# Side-chain replacements in a minibinder against a META domain-containing protein

The target is a META domain-containing protein from an unclassified Sulfuricurvum.

Target sequence: MMKRIFATMTAALLIGGCSTLQIGSKDPLNGEWKSLSSSATIRFDNGRISGSDGCNRFGSAYISSGDTLMISDKMMSTMMACEPERMKSADQFRHVLMLSKRYRLGEKTLTLLGTSGEILGEFVRIEKQP

Starting minibinder sequence: QLVFASLEDFVKEFLRAGGVSEEEVEEIMRRAKEKYTDDELVDKLLDLLEERGVNPAEIFPRDPEIRERNLPRNRKLAEEFIRRVL

A model of the two together, with the target as the first chain:
């Protein structure tokens, strides 16, 4: 009797393992986010981070686990020049990304946190318009 | 010194650095923009450069001798980018 149950559960586990290859919805960070303090934007897409720093477009990799966030310092960027205040705001935003070690999600909010839990940046989700 | 006016210009200059003719650049961009925004095209380009360990600044040297020396690499990058966006 127990051998039938084992065989069935084993097959279900293998199928369940394959189904973890779900596309586009695995990471709760996924989507687009707008800064509350600048014109910067962030897009997370299953290990890729991209967006605008308010002047240039940027791209990098990230890893998230639980409430932790690790953004690669090998960030790539376009090469545009903007007004000095926009360039300064863009530099501050990129600094926020590099200092971020944790995050907190609300219903439509994202807060980036430092090592000690200090608030580094606050964002709202950008919803696609129907 | 290496300053671009727009995201679209950044992509076009990358293609030109890979030896793509001006006529072909315009056609490639027209076709790619039927599927992708400028933001998305730049994201794909930056991902490719990161995967190949090439800093964007290395694509656009001022020195003509260095530009000619880099052409084979930049051509391969442009060809791969084109395959990704068309």
């Amino acid at each position: 009797m127990m051998k039938r149950i084992f065989a069935t559960m084993t097959a279900a586990l293998l199928i369940g393992g394959c189904s973890t290859l779900q596309i586009g919805s695995k990471d709760p960070l996924n989507g687009e986010w707008k800064s509350l303090s600048s014109s910067a934007t962030i897009r997370f897409d299953n290990g890729r981070i991209s967006g605008s720093d308010g002047c240039n477009r940027f791209g990098s990799a990230y890893i998230s686990s639980g409430d932790t966030l690790m953004i690669s310092d090998k960030m790539m960027s376009t090469m545009m020049a903007c007004e000095p205040e926009r360039m300064k705001s863009a530099d501050q935003f990129r600094h926020v990304l590099m200092l971020s070690k944790r995050y907190r999600l609300g219903e439509k909010t994202l807060t980036l946190l430092g090592t000690s839990g200090e608030i580094l940046g606050e964002f709202v989700r950008i919803e696609k318009q129907p | 010194q290496l300053v671009f006016a727009s995201l679209e210009d950044f992509v076009k200059e990358f293609l030109r650095a890979g030896g793509v003719s001006e006529e072909e650049v315009e056609e490639i961009m027209r076709r790619a923009k039927e599927k992708y925004t400028d933001d998305e095209l730049v994201d794909k380009l930056l991902d490719l450069l990161e995967e190949r360990g090439v800093n964007p600044a290395e694509i656009f040297p001022r020195d003509p001798e260095i530009r000619e020396r880099n052409l084979p690499r930049n051509r391969k990058l442009a060809e791969e980018f084109i395959r990704r966006v068309l």

All structures and outcomes described here are computed predictions, and none has been tested by experiment.

## 1. V42A

The predicted verdict on V42A, relative to the starting design, is beneficial. In the binder's third helix, V42 rests against target R57 and T78, whereas alanine only grazes them. Binder L46 gains contact with both, and binder D43 stops packing against R57 but keeps its salt bridge. The smaller side chain may let the helix settle so that the leucine fits more fully. This candidate becomes the baseline, the design on which further replacements are made and judged.

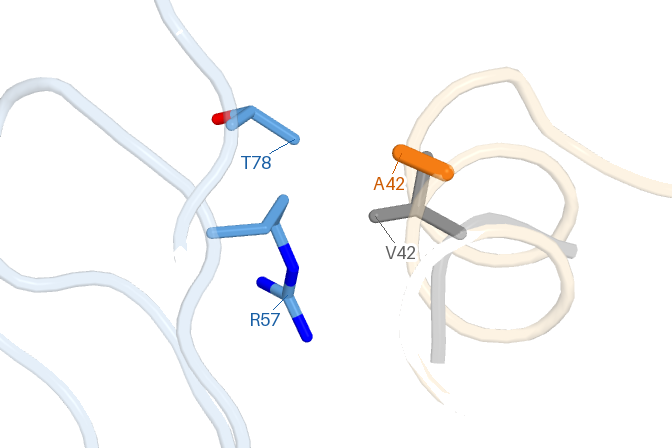
V42A beside target R57 and T78, with the old side chain in gray, the new one in orange and target residues in blue. Only one of the repeated predictions is pictured each time, with dashes for its possible hydrogen bonds; the text counts only contacts that most of the models share.

## 2. A5E

In essence, A5E leaves predicted binding about where it was. Alanine and glutamate alike only brush target M80 from this binder loop, so the added charge seems to find no partner. The baseline keeps A5.

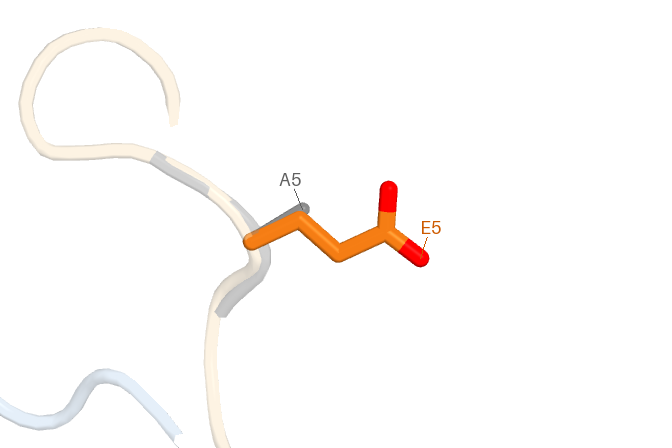
A5E, with no target residue close enough to be drawn.

## 3. L7A

The complex with the L7A candidate is predicted to be far less tight than the baseline complex. From the binder's first helix, L7 lies against target R57, T78 and M80, while alanine retains only a glancing contact with M80. Shortening this side chain probably removes nonpolar packing that the interface depends on, and L7 stays.

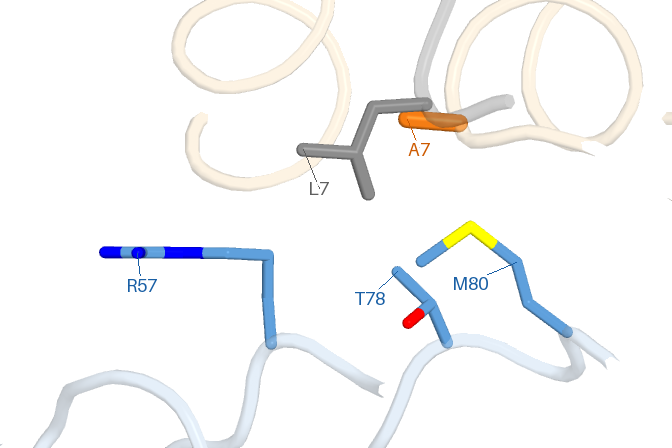
L7A with target R57, T78 and M80.

## 4. D43E

One would expect the D43E candidate to bind much more weakly than the baseline. D43, in the binder's third helix, forms a salt bridge with target R57, but with glutamate the binder cannot be placed reliably on the target. Since the charge is conserved, the extra methylene may put the carboxylate in the wrong place. The aspartate is kept.

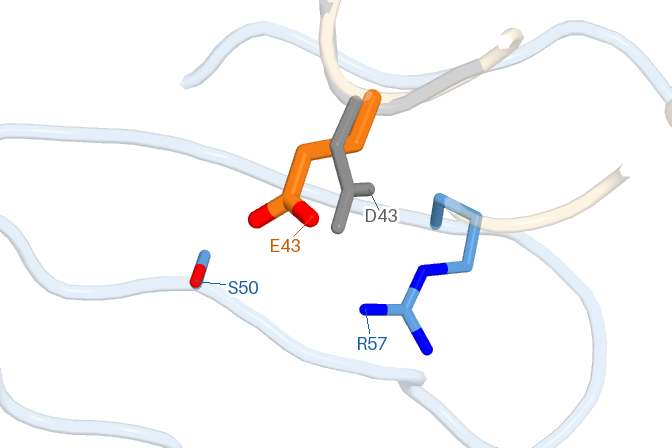
D43E laid onto the baseline pose, near target S50 and R57.

## 5. D39N and F60G

If D39N and F60G were made together, binding would be expected to suffer severely. Binder D39, in the third helix, lies against target R57 and pairs with its charge, while binder F60 meets target M79 from a loop. The candidate gives up both a charge and an aromatic ring, and has no dependable bound arrangement. The loss cannot be assigned to either replacement, and neither is kept.

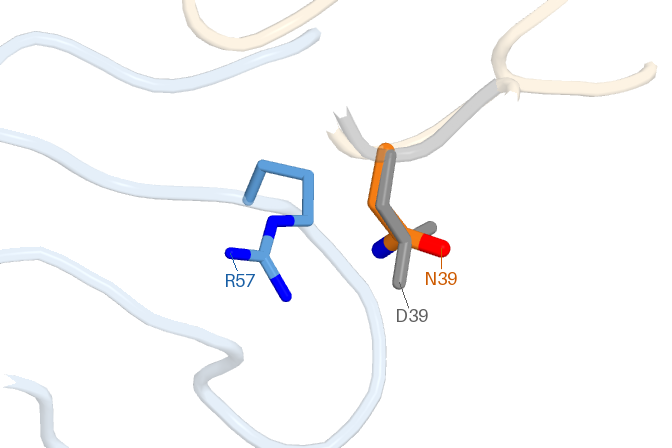
D39N near target R57, with the candidate laid onto the baseline pose.

## 6. S6Q

Introduced into the baseline, S6Q is a major setback for predicted binding. Binder S6 hardly reaches target M80, yet with glutamine the binding mode becomes uncertain. The contacts do not explain this. Serine just ahead of a helix often caps it, so a role in starting the binder's first helix is possible. S6 remains.

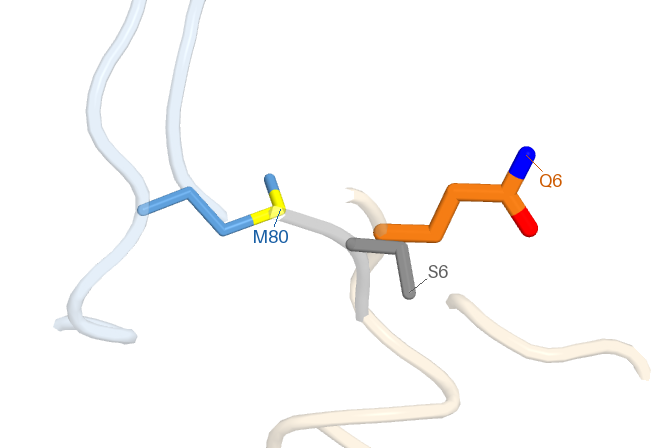
S6Q superimposed on the baseline pose, beside target M80.

## 7. L49V

For L49V, the computed verdict is strongly detrimental. L49, in the binder's third helix, makes only marginal contact with target M76, and the valine candidate yields no trustworthy complex. So slight a contact does not account for the loss. Valine is shorter and less suited to helices, and may disturb the binder's own fold. The replacement is dropped.

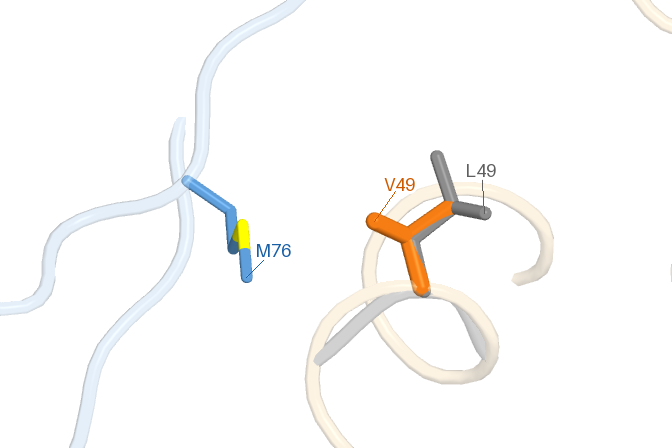
L49V laid onto the baseline pose, near target M76.

## 8. A42R

A42R pushes predicted binding sharply downward. Binder A42 sits lightly against target R57 and T78, and with arginine there the binder has no well-defined placement. A long, positive side chain would plausibly crowd this spot and repel R57. Together with the advantage of alanine over valine, this suggests that there is little room here. A42 is retained.

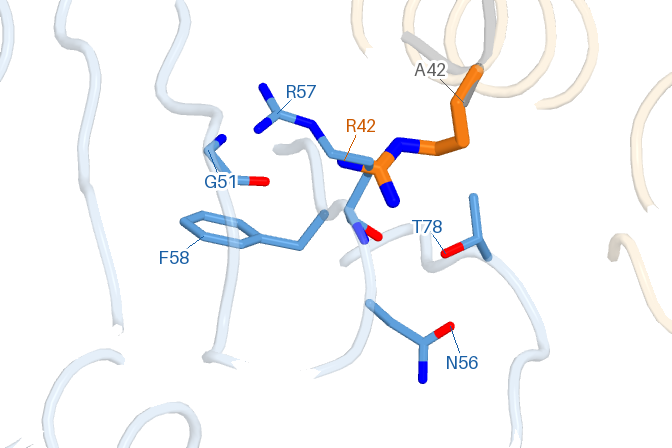
A42R overlaid on the baseline pose, among target G51, N56, R57, F58 and T78.

## 9. L46F

The modelled L46F complex holds together far less well than the baseline. From the third helix, binder L46 nestles among target R57, F58, M76, S77 and T78, where a strand and a loop run close together. No reliable pose emerges with phenylalanine. Both residues are hydrophobic, so the likely difficulty is the size and flat shape of the ring. Leucine stays.

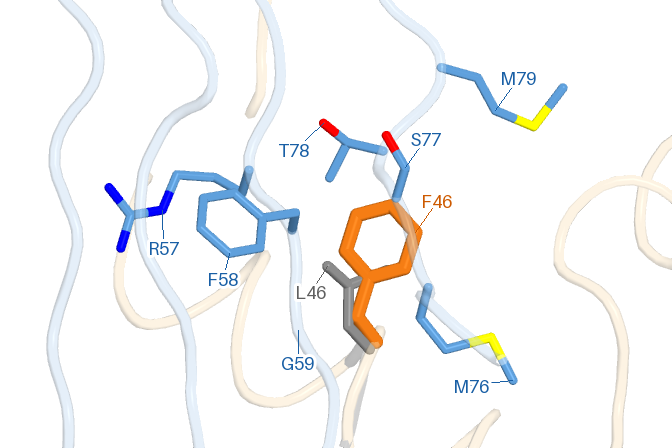
L46F laid onto the baseline pose, with target R57 to G59 and M76 to M79.

## 10. L7K

Compared with the baseline, the L7K candidate is expected to bind much more weakly. Binder L7 covers target R57, T78 and M80, whereas lysine leaves the docking unresolved. Lysine has the length that alanine lacks, but it is unbranched and would bring positive charge toward R57. Both results suggest a need for nonpolar bulk, and the baseline is unchanged.

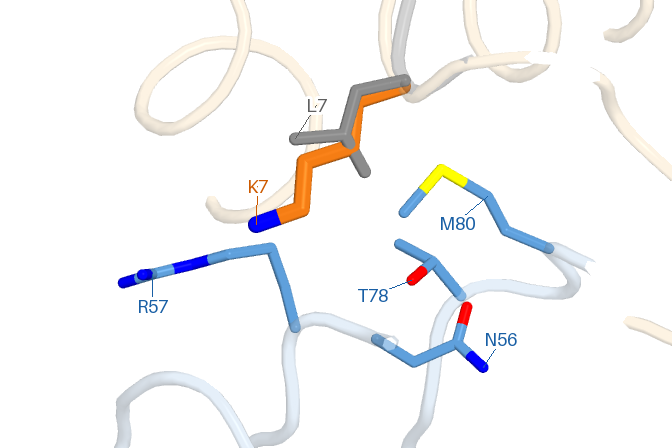
L7K superimposed on the baseline pose, with target N56, R57, T78 and M80.

## 11. D39W

If D39W were made, binding is predicted to be badly compromised. Tryptophan cannot reproduce the salt bridge between binder D39 and target R57, and the candidate finds no convincing position on the target. Lost charge, added bulk or both could be responsible. D39 is kept.

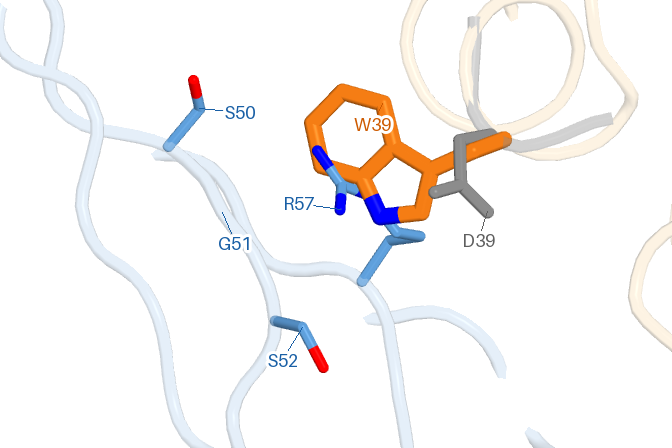
D39W overlaid on the baseline pose, near target S50, G51, S52 and R57.

## 12. D47E

Introduced into the baseline, D47E is a predicted improvement. D47, in the binder's third helix, forms a salt bridge with target R48, while glutamate instead packs against that arginine. Its longer chain may lie better along R48, although the contacts alone do not show why this should outweigh an ion pair. The candidate, carrying V42A and D47E, becomes the baseline.

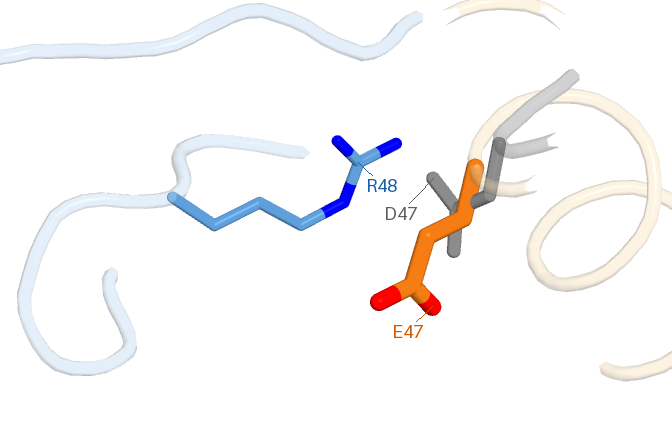
D47E beside target R48.

## 13. F10Y

The prediction for F10Y is a strongly detrimental one. In the binder's first helix, either ring lies against target T78 and M79, so the contacts offer no explanation. One possibility is that the added hydroxyl is shielded from water without gaining a hydrogen-bond partner. Phenylalanine is retained.

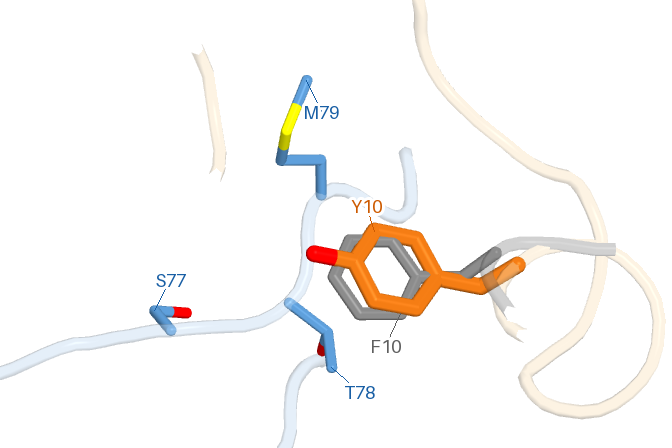
F10Y with target S77, T78 and M79.

## 14. Q1G and D39H

Together, Q1G and D39H drive predicted binding steeply downward. Binder Q1 has no persistent target contact, whereas binder D39 pairs with target R57, and the candidate cannot be docked with confidence. Neither replacement is isolated here, but every candidate lacking D39 fares very poorly, which is consistent with a need for its negative charge. Both replacements are discarded.

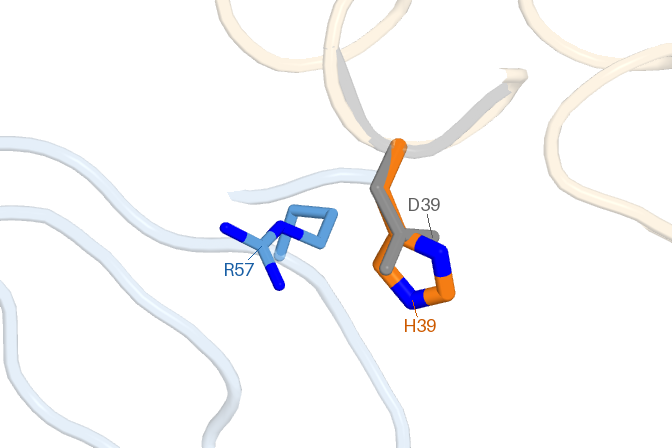
D39H near target R57, with the candidate laid onto the baseline pose.

## 15. F4V

The F4V complex is computed to be far looser than the baseline complex. F4, in the binder's opening loop, forms a backbone-to-backbone hydrogen bond with target M79 and also packs against it. Valine preserves the hydrogen bond but loses the packing, which suggests that the backbone link needs the support of the ring. F4 stays.

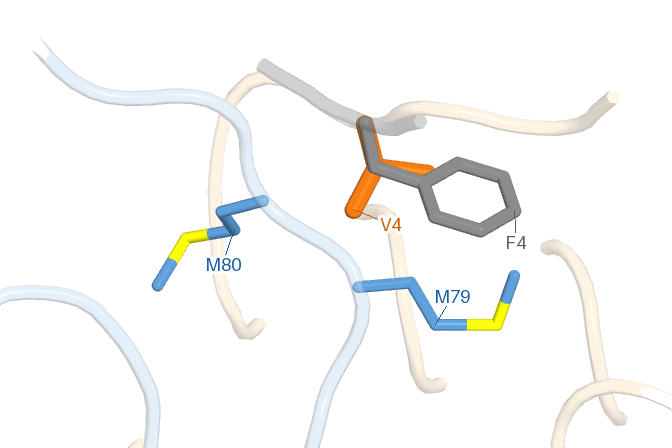
F4V with target M79 and M80.

## 16. F4Y

One would expect the F4Y candidate to bind far more weakly than the baseline. Tyrosine keeps both the backbone hydrogen bond and the packing with target M79, leaving the loss unexplained by contacts. As at binder position 10, a polar ring tip may be unwelcome. With the valine result, this points to a side chain that is both large and nonpolar, and F4 is again kept.

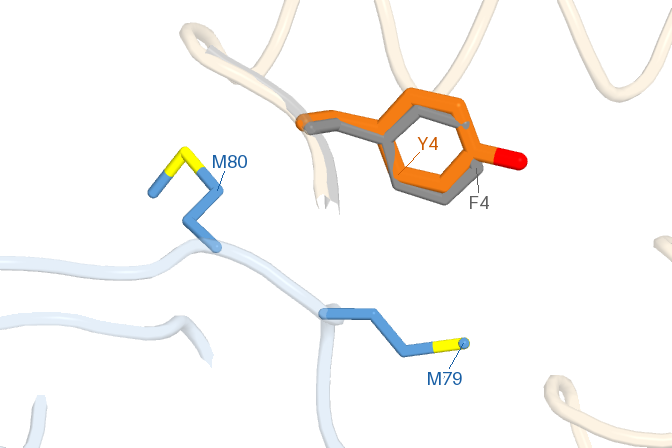
F4Y with target M79 and M80.

## 17. Q1Y

If Q1Y were made, binding would be expected to weaken. Neither glutamine nor tyrosine holds a lasting contact with the target from the binder's N-terminus, so the interface supplies no clear reason. The replacement is not carried forward.

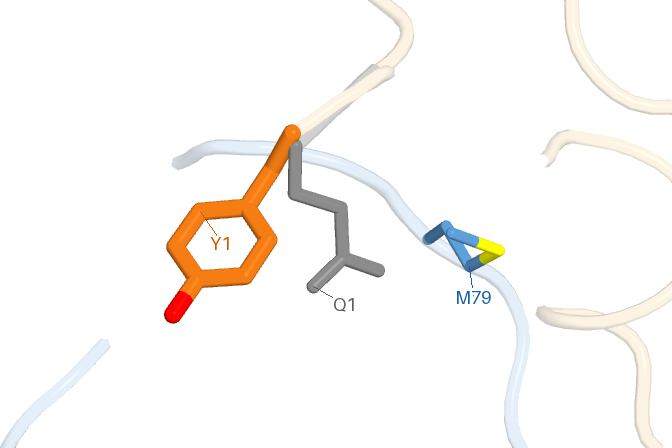
Q1Y near target M79.

## 18. Q1A

In the baseline, Q1A is an essentially neutral change for predicted binding. Alanine, like glutamine, does not engage the target consistently. The glutamine side chain thus appears dispensable, although the tyrosine result shows that not every substitute is tolerated. The baseline keeps Q1.

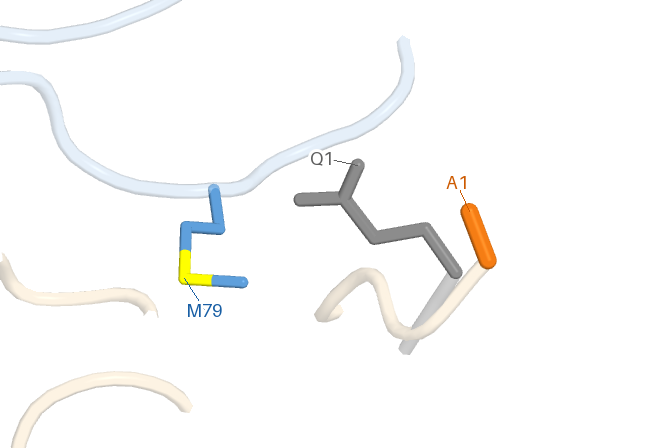
Q1A near target M79.

## 19. V3T and E50L

For V3T combined with E50L, the predicted verdict is beneficial. In the binder's opening loop, threonine rests on target A81 as valine does. In the third helix, L50 keeps the glutamate's packing against target S60 and M76 but gives up its salt bridge with target R48, which now pairs with binder E47 and E51.

Leucine may suit the methionine better while the neighboring acids take over the charge pairing. Since the replacements arrive together, neither can be credited alone. Both enter the baseline.

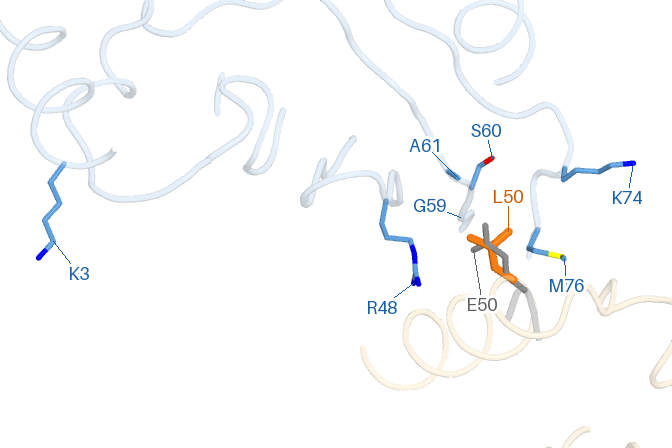
E50L amid target residues including R48, S60 and M76.

## What the target wants from a binder

The best design overall carries V3T, V42A, D47E and E50L. It is predicted to bind far better than the starting design, and its interface is modelled with confidence.

Final sequence: QLTFASLEDFVKEFLRAGGVSEEEVEEIMRRAKEKYTDDELADKLLELLLERGVNPAEIFPRDPEIRERNLPRNRKLAEEFIRRVL

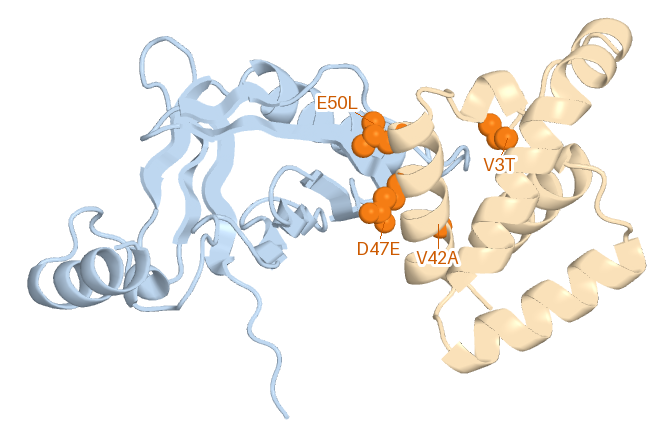
The whole final complex, with the target in pale blue, the binder in pale orange and side chains that differ from the start as orange spheres.

The predictions favor closely fitted nonpolar side chains along the target loop from M76 to A81. Binder F4 and F10 meet target M79, joined by binder P56 and F60. Binder L7 covers target R57, T78 and M80, and binder L46 spans the loop and the adjacent strand. Among the residues tried, phenylalanine is preferred at binder positions 4 and 10, and leucine at 7 and 46. Leucine at 50, against target M76, is favored in combination with threonine at 3.

Beside this patch, the predictions favor acids facing the target's arginines: binder D39 and D43 for target R57, and binder E47 and E51 for target R48. Length appears to matter along with charge, since glutamate is favored over aspartate at 47 and strongly disfavored at 43. A small alanine at binder position 42 seems to let L46 pack more fully.

The predictions argue against shrinking binder F4 or L7, adding a hydroxyl to F4 or F10, enlarging L46 to a ring, giving up D39, or placing a long positive side chain at 7 or 42 near target R57. They also favor keeping binder S6 and L49, where the replacements tried are very costly even though the original residues scarcely meet the target.